# Fitting a nanobody to a thioredoxin-like surface

Burying a hydrophobic side chain is favorable, but burying an unpartnered charge or backbone group is costly. A site on a thioredoxin-like fold domain-containing protein from Chloroflexota poses both issues, with leucines and a phenylalanine lying among charged residues and loops. The binder is a nanobody (VHH).

Target sequence: MSEIQVLLVSSFGCKPCQRVKERLQQLRAVFPELRVEEVDLGSEEGTALALRYRLAALPGIVINGRMALVGDVPEALLRQELEAARRVQAR

Starting nanobody: QVQLVESGGGLVQPGGRLRLSCAASGFRFRFIPMQWYRQSPGTERELVAAIGAFGGDTDYGDSVKGRFTISRDNAKTTVYLEMNSLKPEDTATYYCSAVQGKRDYWGRGTQVTVSS

Backbone model:
Amino acid sequence: MSEIQVLLVSSFGCKPCQRVKERLQQLRAVFPELRVEEVDLGSEEGTALALRYRLAALPGIVINGRMALVGDVPEALLRQELEAARRVQAR
Amino acid sequence: QVQLVESGGGLVQPGGRLRLSCAASGFRFRFIPMQWYRQSPGTERELVAAIGAFGGDTDYGDSVKGRFTISRDNAKTTVYLEMNSLKPEDTATYYCSAVQGKRDYWGRGTQVTVSS
């Protein structure tokens, strides 16, 4: 089973990051192939992602190596992107 | 090497105003969330205000909401705390703090005394 890899670029005290993380965890019930990892913006990896993708808000939501969404993204939009990622992998 | 240097503390009357500054160096400032904490003798250190990376996301302790404003100037690598309508219970040592990854950095503090 192919995994959907999500990197959540976040930082200490980021409330929108916490909300998106919770929504992604709930979506694991619908997407058992979903794997979520947090990357701290202040780390070398997080800073590199922020510079590469010109992030100006948090969280950054990277799906299968591509910056897909930014910000306090509602569950419906997260689900839509995960469904698209699932279809690509099912081919 | 990370350094945080607070300034702007002092003695002020109730209802007065102060502006604290925290000059920061030794990290990529705009990518680092910054905080102000305070501590009175005999108490635990408490969060006063926090400001997120990129300067957007702010948070405040319940006792200071509506009276204090945190801000940052990324060009000057400085965090500010504007303190209005000061009360005797705001008397404390105020500390600037930065969180980078899992590390906490702290300044030495600046004293604020609110007394009639």

Every structure here is modelled and every outcome comes from a computed interface score, with nothing measured. Numbering is sequential along each chain and follows no antibody scheme. Each candidate is built on and compared with the reference, the best design so far.

## 1. G101L

The binder's G101, in CDR3, makes a backbone hydrogen bond to target D40. With leucine there, the candidate scores below the reference and is dropped. No reliable pose emerges, but a branched hydrophobic group may sit poorly beside this acidic residue.

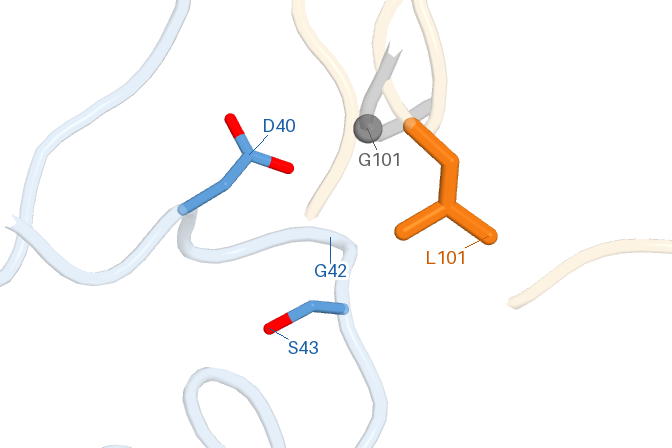
G101L near target D40, G42 and S43, with the old side chain gray, the new one orange and target residues blue. The close-ups each come from a single predicted structure, whose polar contacts are dashed; the description keeps to bonds found in a majority of the models.

## 2. F31A+F54A+D57Y

Binder F31, in CDR1, rests on target L41, T47, A50 and L51. In CDR2, F54 covers target L41 and L55 through L58, while D57 grazes target G13 through P16.

Predicted affinity falls steeply, and the edits are discarded. The pose becomes uncertain. Removing two rings probably costs much hydrophobic contact, although the tyrosine may share the blame.

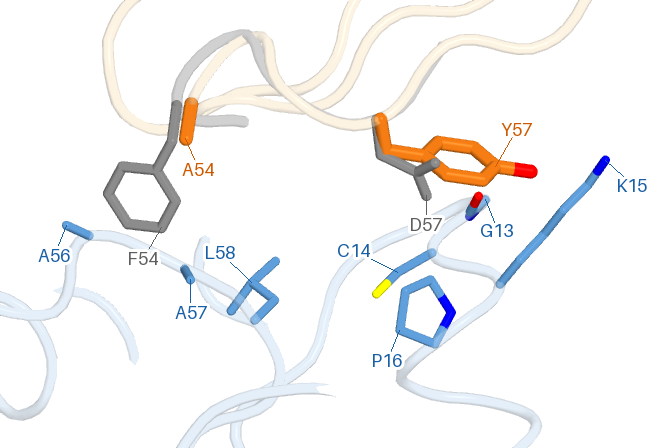
F54A and D57Y laid onto the earlier pose, near target G13 through P16 and A56 through L58.

## 3. P33E

Binder P33, in CDR1, lies against target F12. The glutamate candidate underperforms in silico, so proline stays. The model cannot place the binder dependably, perhaps because a carboxylate is a poor partner for an aromatic ring.

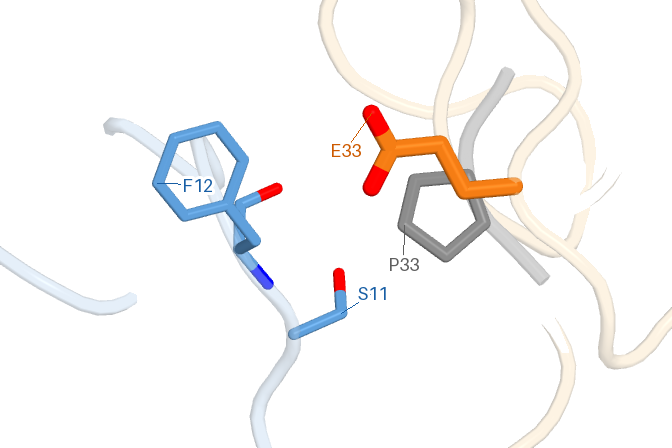
P33E beside target S11 and F12.

## 4. F54L

The ring of binder F54 spans target L41, L55, A56, A57 and L58. Leucine is superior by the score, and this candidate becomes the reference. It keeps all those partners except A56. A smaller, branched hydrophobe may fit among these aliphatic residues more comfortably than a flat ring.

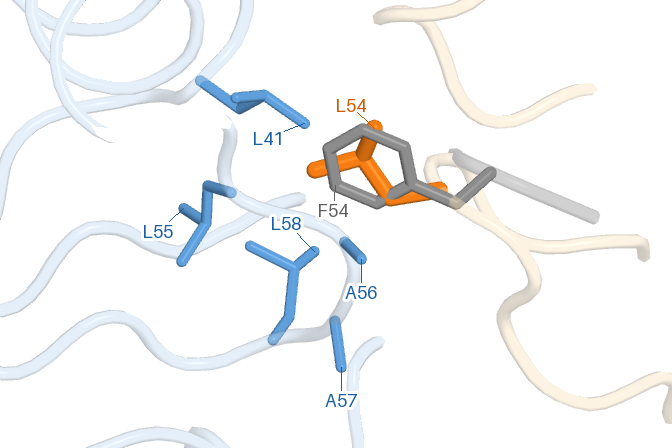
F54L among target L41 and L55 through L58.

## 5. F31G+I32M+A53G

Binder F31 covers the target's T47, A50 and L51 helix face along with L41. Binder I32 brushes target G42, and A53 lightly meets target L41 and L58.

The candidate scores far below the reference and is set aside, with no trustworthy pose. Losing the ring is a plausible cause, though two new glycines could also loosen the loops.

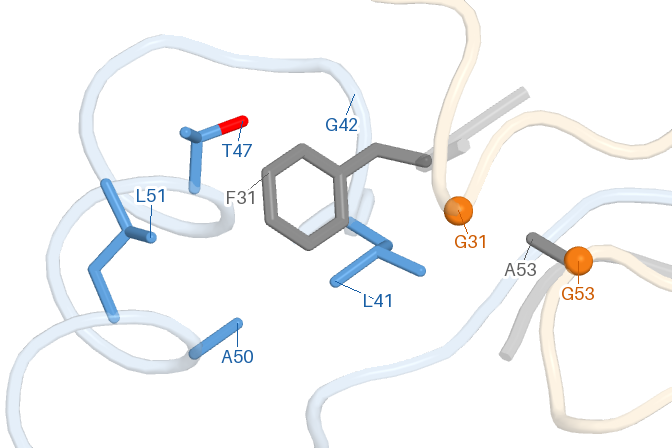
F31G and A53G laid onto the earlier pose, near target L41, G42, T47, A50 and L51.

## 6. Q100R

In the reference, binder Q100 of CDR3 lies against target G42 and hydrogen-bonds to its backbone. The arginine candidate is predicted to bind much more weakly, so glutamine remains. No convincing complex forms in the model. Arginine is longer and charged, and may be unable to reproduce glutamine's close fit.

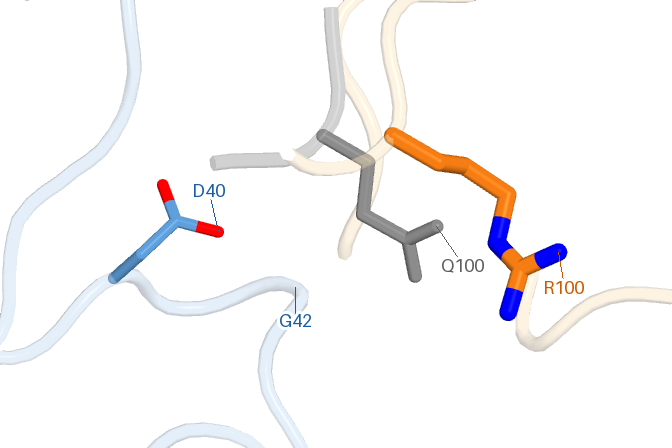
Q100R near target D40 and G42.

## 7. A53P+Q100R

Binder A53 has only glancing contact with target L41 and L58, while Q100 bonds to the backbone of target G42. The pair is greatly inferior by the score and is not kept. The pose is unresolved. Since Q100R alone does similar damage, this says little about the proline.

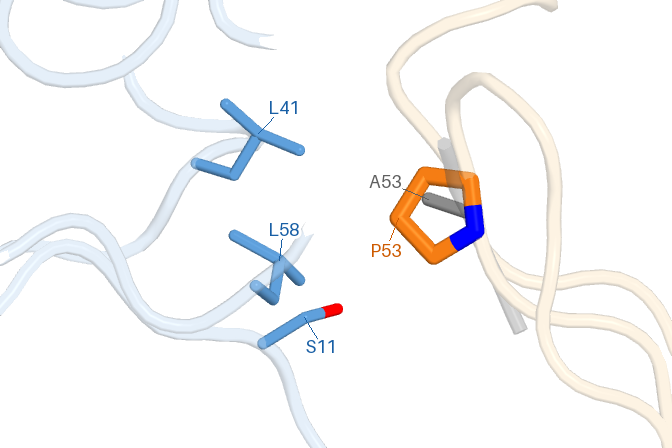
A53P near target S11, L41 and L58.

## 8. D59G

Binder D59, in CDR2, forms a salt bridge with target K15. With glycine, predicted affinity falls sharply, and aspartate stays. The binder's placement becomes doubtful. Glycine offers the lysine no countercharge, which suggests that the bridge helps anchor the complex.

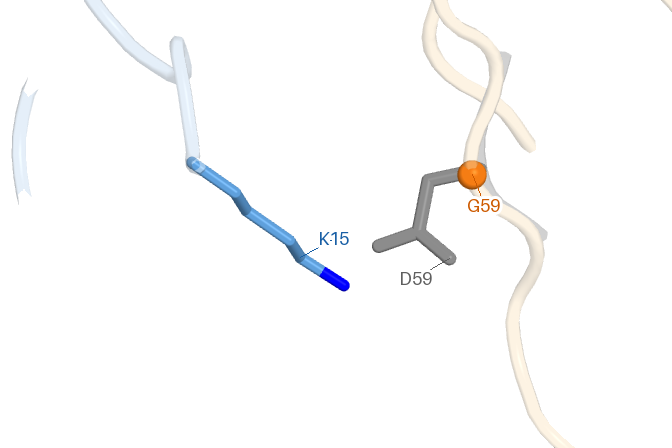
D59G opposite target K15.

## 9. F31Q

Binder F31 sits on target L41, T47, A50 and L51. Glutamine underperforms badly in silico and is rejected. No firm pose results, but this single edit isolates the position: a polar amide apparently cannot replace a ring on this largely hydrophobic patch.

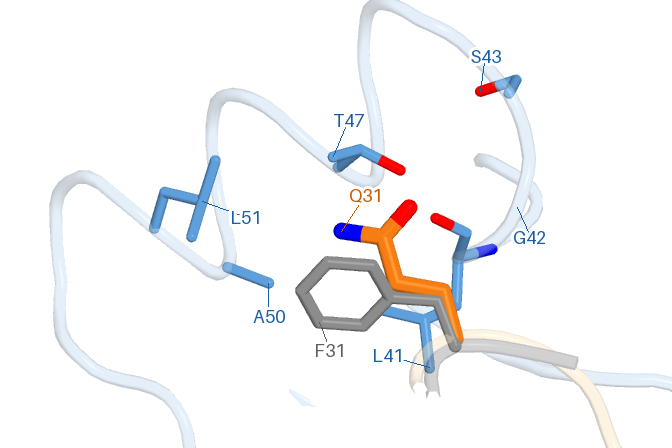
F31Q laid onto the earlier pose, near target L41 through S43, T47, A50 and L51.

## 10. R28M+L54W+D59Q

Binder R28, in CDR1, leans on target T47. Binder L54 nestles among target L41, L55, A57 and L58, and D59 pairs with target K15.

This candidate scores well below the reference, a large loss, and goes no further. Its pose is unreliable. Tryptophan may be too bulky and glutamine cannot form the salt bridge, but the effects cannot be separated.

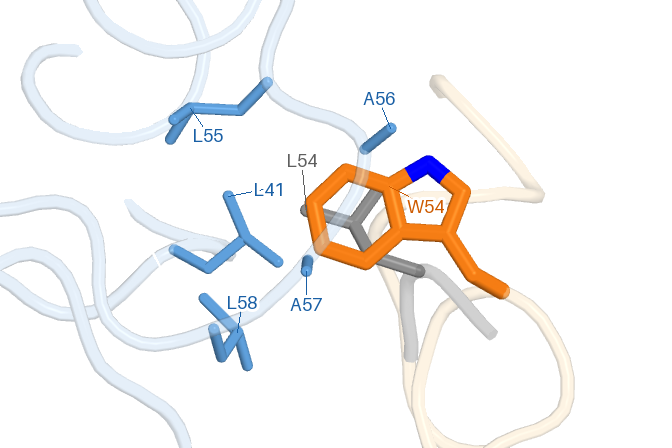
L54W among target L41 and L55 through L58.

## 11. G52S+G101D

Binder G52, in CDR2, has no lasting target contact, while G101 bonds through its backbone to target D40. The candidate is predicted to bind more weakly, and the reference stands.

Neither new residue touches the target steadily. The D40 bond disappears and binder Q100 stops resting on target G42, although binder R28 gains a hydrogen bond to that residue's backbone. CDR3 seems to have shifted, and either edit could be responsible.

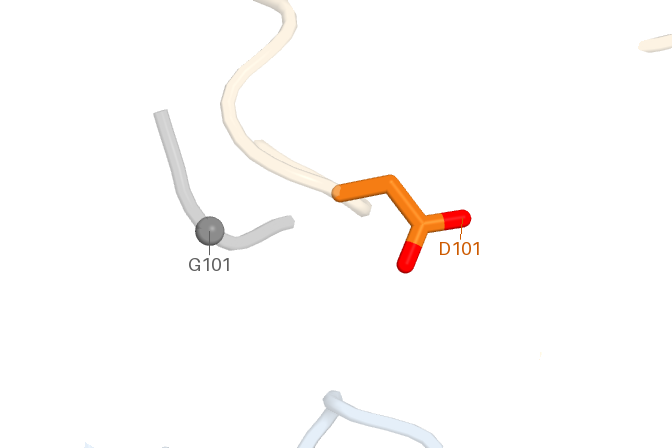
G101D with the old binder laid onto the new pose, and no target residue close enough to be drawn.

## 12. G55N+G56L

Neither of these CDR2 glycines makes steady contact with the target. Predicted affinity rises, and the candidate takes over as the reference.

Binder N55 lies against target L58 and hydrogen-bonds to its backbone, while binder L54 now also reaches target A56. Binder L56 has no regular partner. The new bond is a likely contributor, though the leucine could help shape the loop.

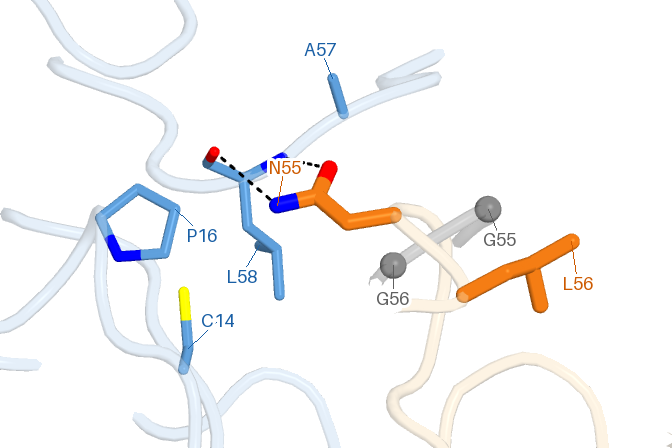
G55N and G56L near target C14, P16, A57 and L58.

## 13. R28V+A53P+G101D

Binder R28 now only skims target T47 and L51, and A53 grazes target L41 and L58. Binder G101 retains its backbone bond to target D40. The candidate outperforms the reference in silico and replaces it.

Binder P53 settles against target S11 and L41, while V28 just brushes target T47. Binder D101 keeps the backbone bond and meets target S43, despite putting a negative charge near D40. Binder N55 loses its packing against target L58.

Proline may add contact and stiffen CDR2, but no edit is isolated. G101D also appears in the weaker candidate 11, so its value may depend on context.

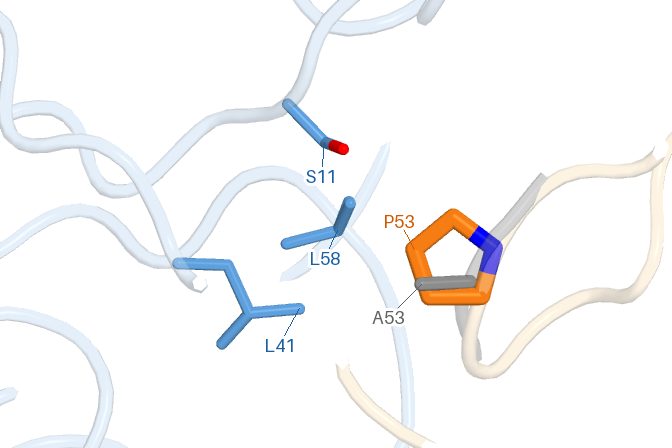
A53P beside target S11, L41 and L58.

## 14. K102G

Binder K102, in CDR3, makes no persistent target contact. The glycine candidate is predicted to bind more tightly and becomes the reference. Glycine makes no steady contact either, although binder N55 regains its packing on target L58. The contacts do not explain how this edit acts.

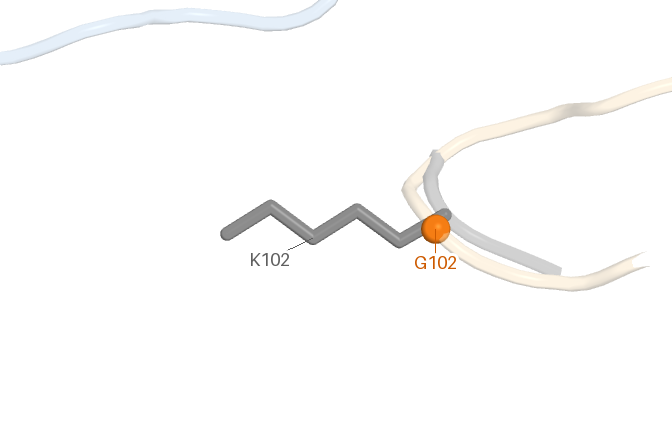
K102G, with no target residue close enough to be drawn.

## 15. P33F+N55Y

Binder P33 now touches target S11 and F12 only lightly. Binder N55 lies on target L58 and bonds to its backbone. The candidate is far inferior by the score, and both edits are dropped. With no dependable pose, crowding by either ring and loss of the hydrogen bond are both possible causes.

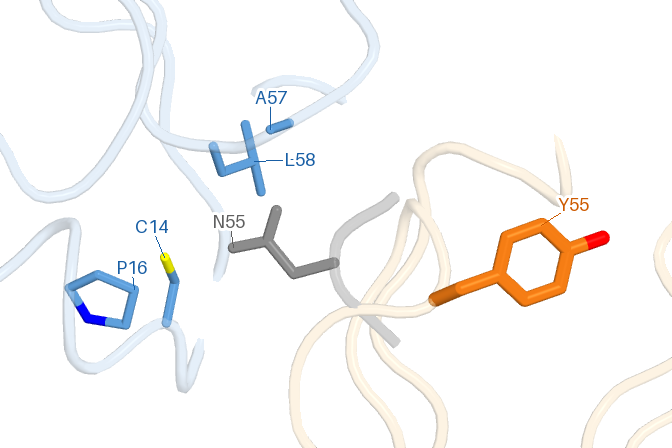
N55Y laid onto the earlier pose, near target C14, P16, A57 and L58.

## 16. P33G+L54F

Binder P33 skims target S11 and F12, while L54 contacts target L41 and L55 through L58. Predicted affinity falls heavily, leaving the reference unchanged. The pose is again uncertain. Restoring phenylalanine reverses an earlier gain, and glycine may remove a restraint on CDR1.

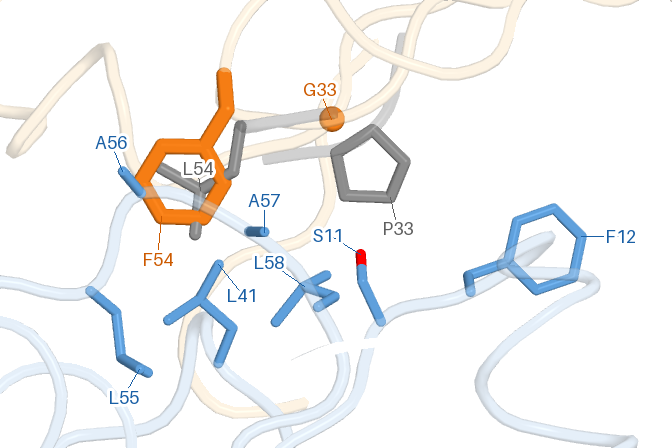
L54F and P33G near target S11, F12, L41 and L55 through L58.

## What this target wants

Candidate 14 is the best overall. It carries R28V+A53P+F54L+G55N+G56L+G101D+K102G, scores far above the starting nanobody and has a confidently predicted interface.

Final nanobody: QVQLVESGGGLVQPGGRLRLSCAASGFVFRFIPMQWYRQSPGTERELVAAIGPLNLDTDYGDSVKGRFTISRDNAKTTVYLEMNSLKPEDTATYYCSAVQDGRDYWGRGTQVTVSS

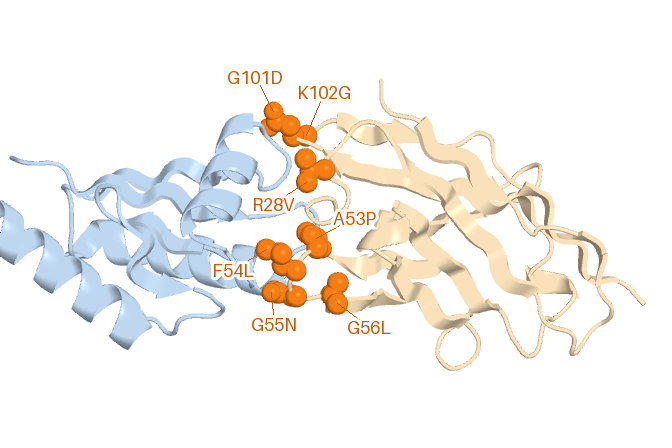
The final complex, with the target pale blue, the binder pale orange and side chains that differ from the start as orange spheres.

The predictions favor hydrophobic contact around target L41. Binder F31 supplies a ring that also covers target T47, A50 and L51, and leucine suits binder position 54 better than phenylalanine against target L55 through L58. Binder P53 adds contact with target S11 and L41, though it is never tested alone. Binder Q35 and V99, both unedited, cover target F12.

The favored polar contacts are specific. Binder D59 offers an acid to target K15, Q100 and N55 hydrogen-bond to the backbones of target G42 and L58 respectively, and the backbone at binder position 101 bonds to target D40.

On the binder, the predictions argue against glutamine at 31, glutamate at 33, glycine at 59, arginine at 100 and leucine at 101. Combined edits also caution, less decisively, against shrinking 31, enlarging 54 or 55, and any other replacement tried for P33.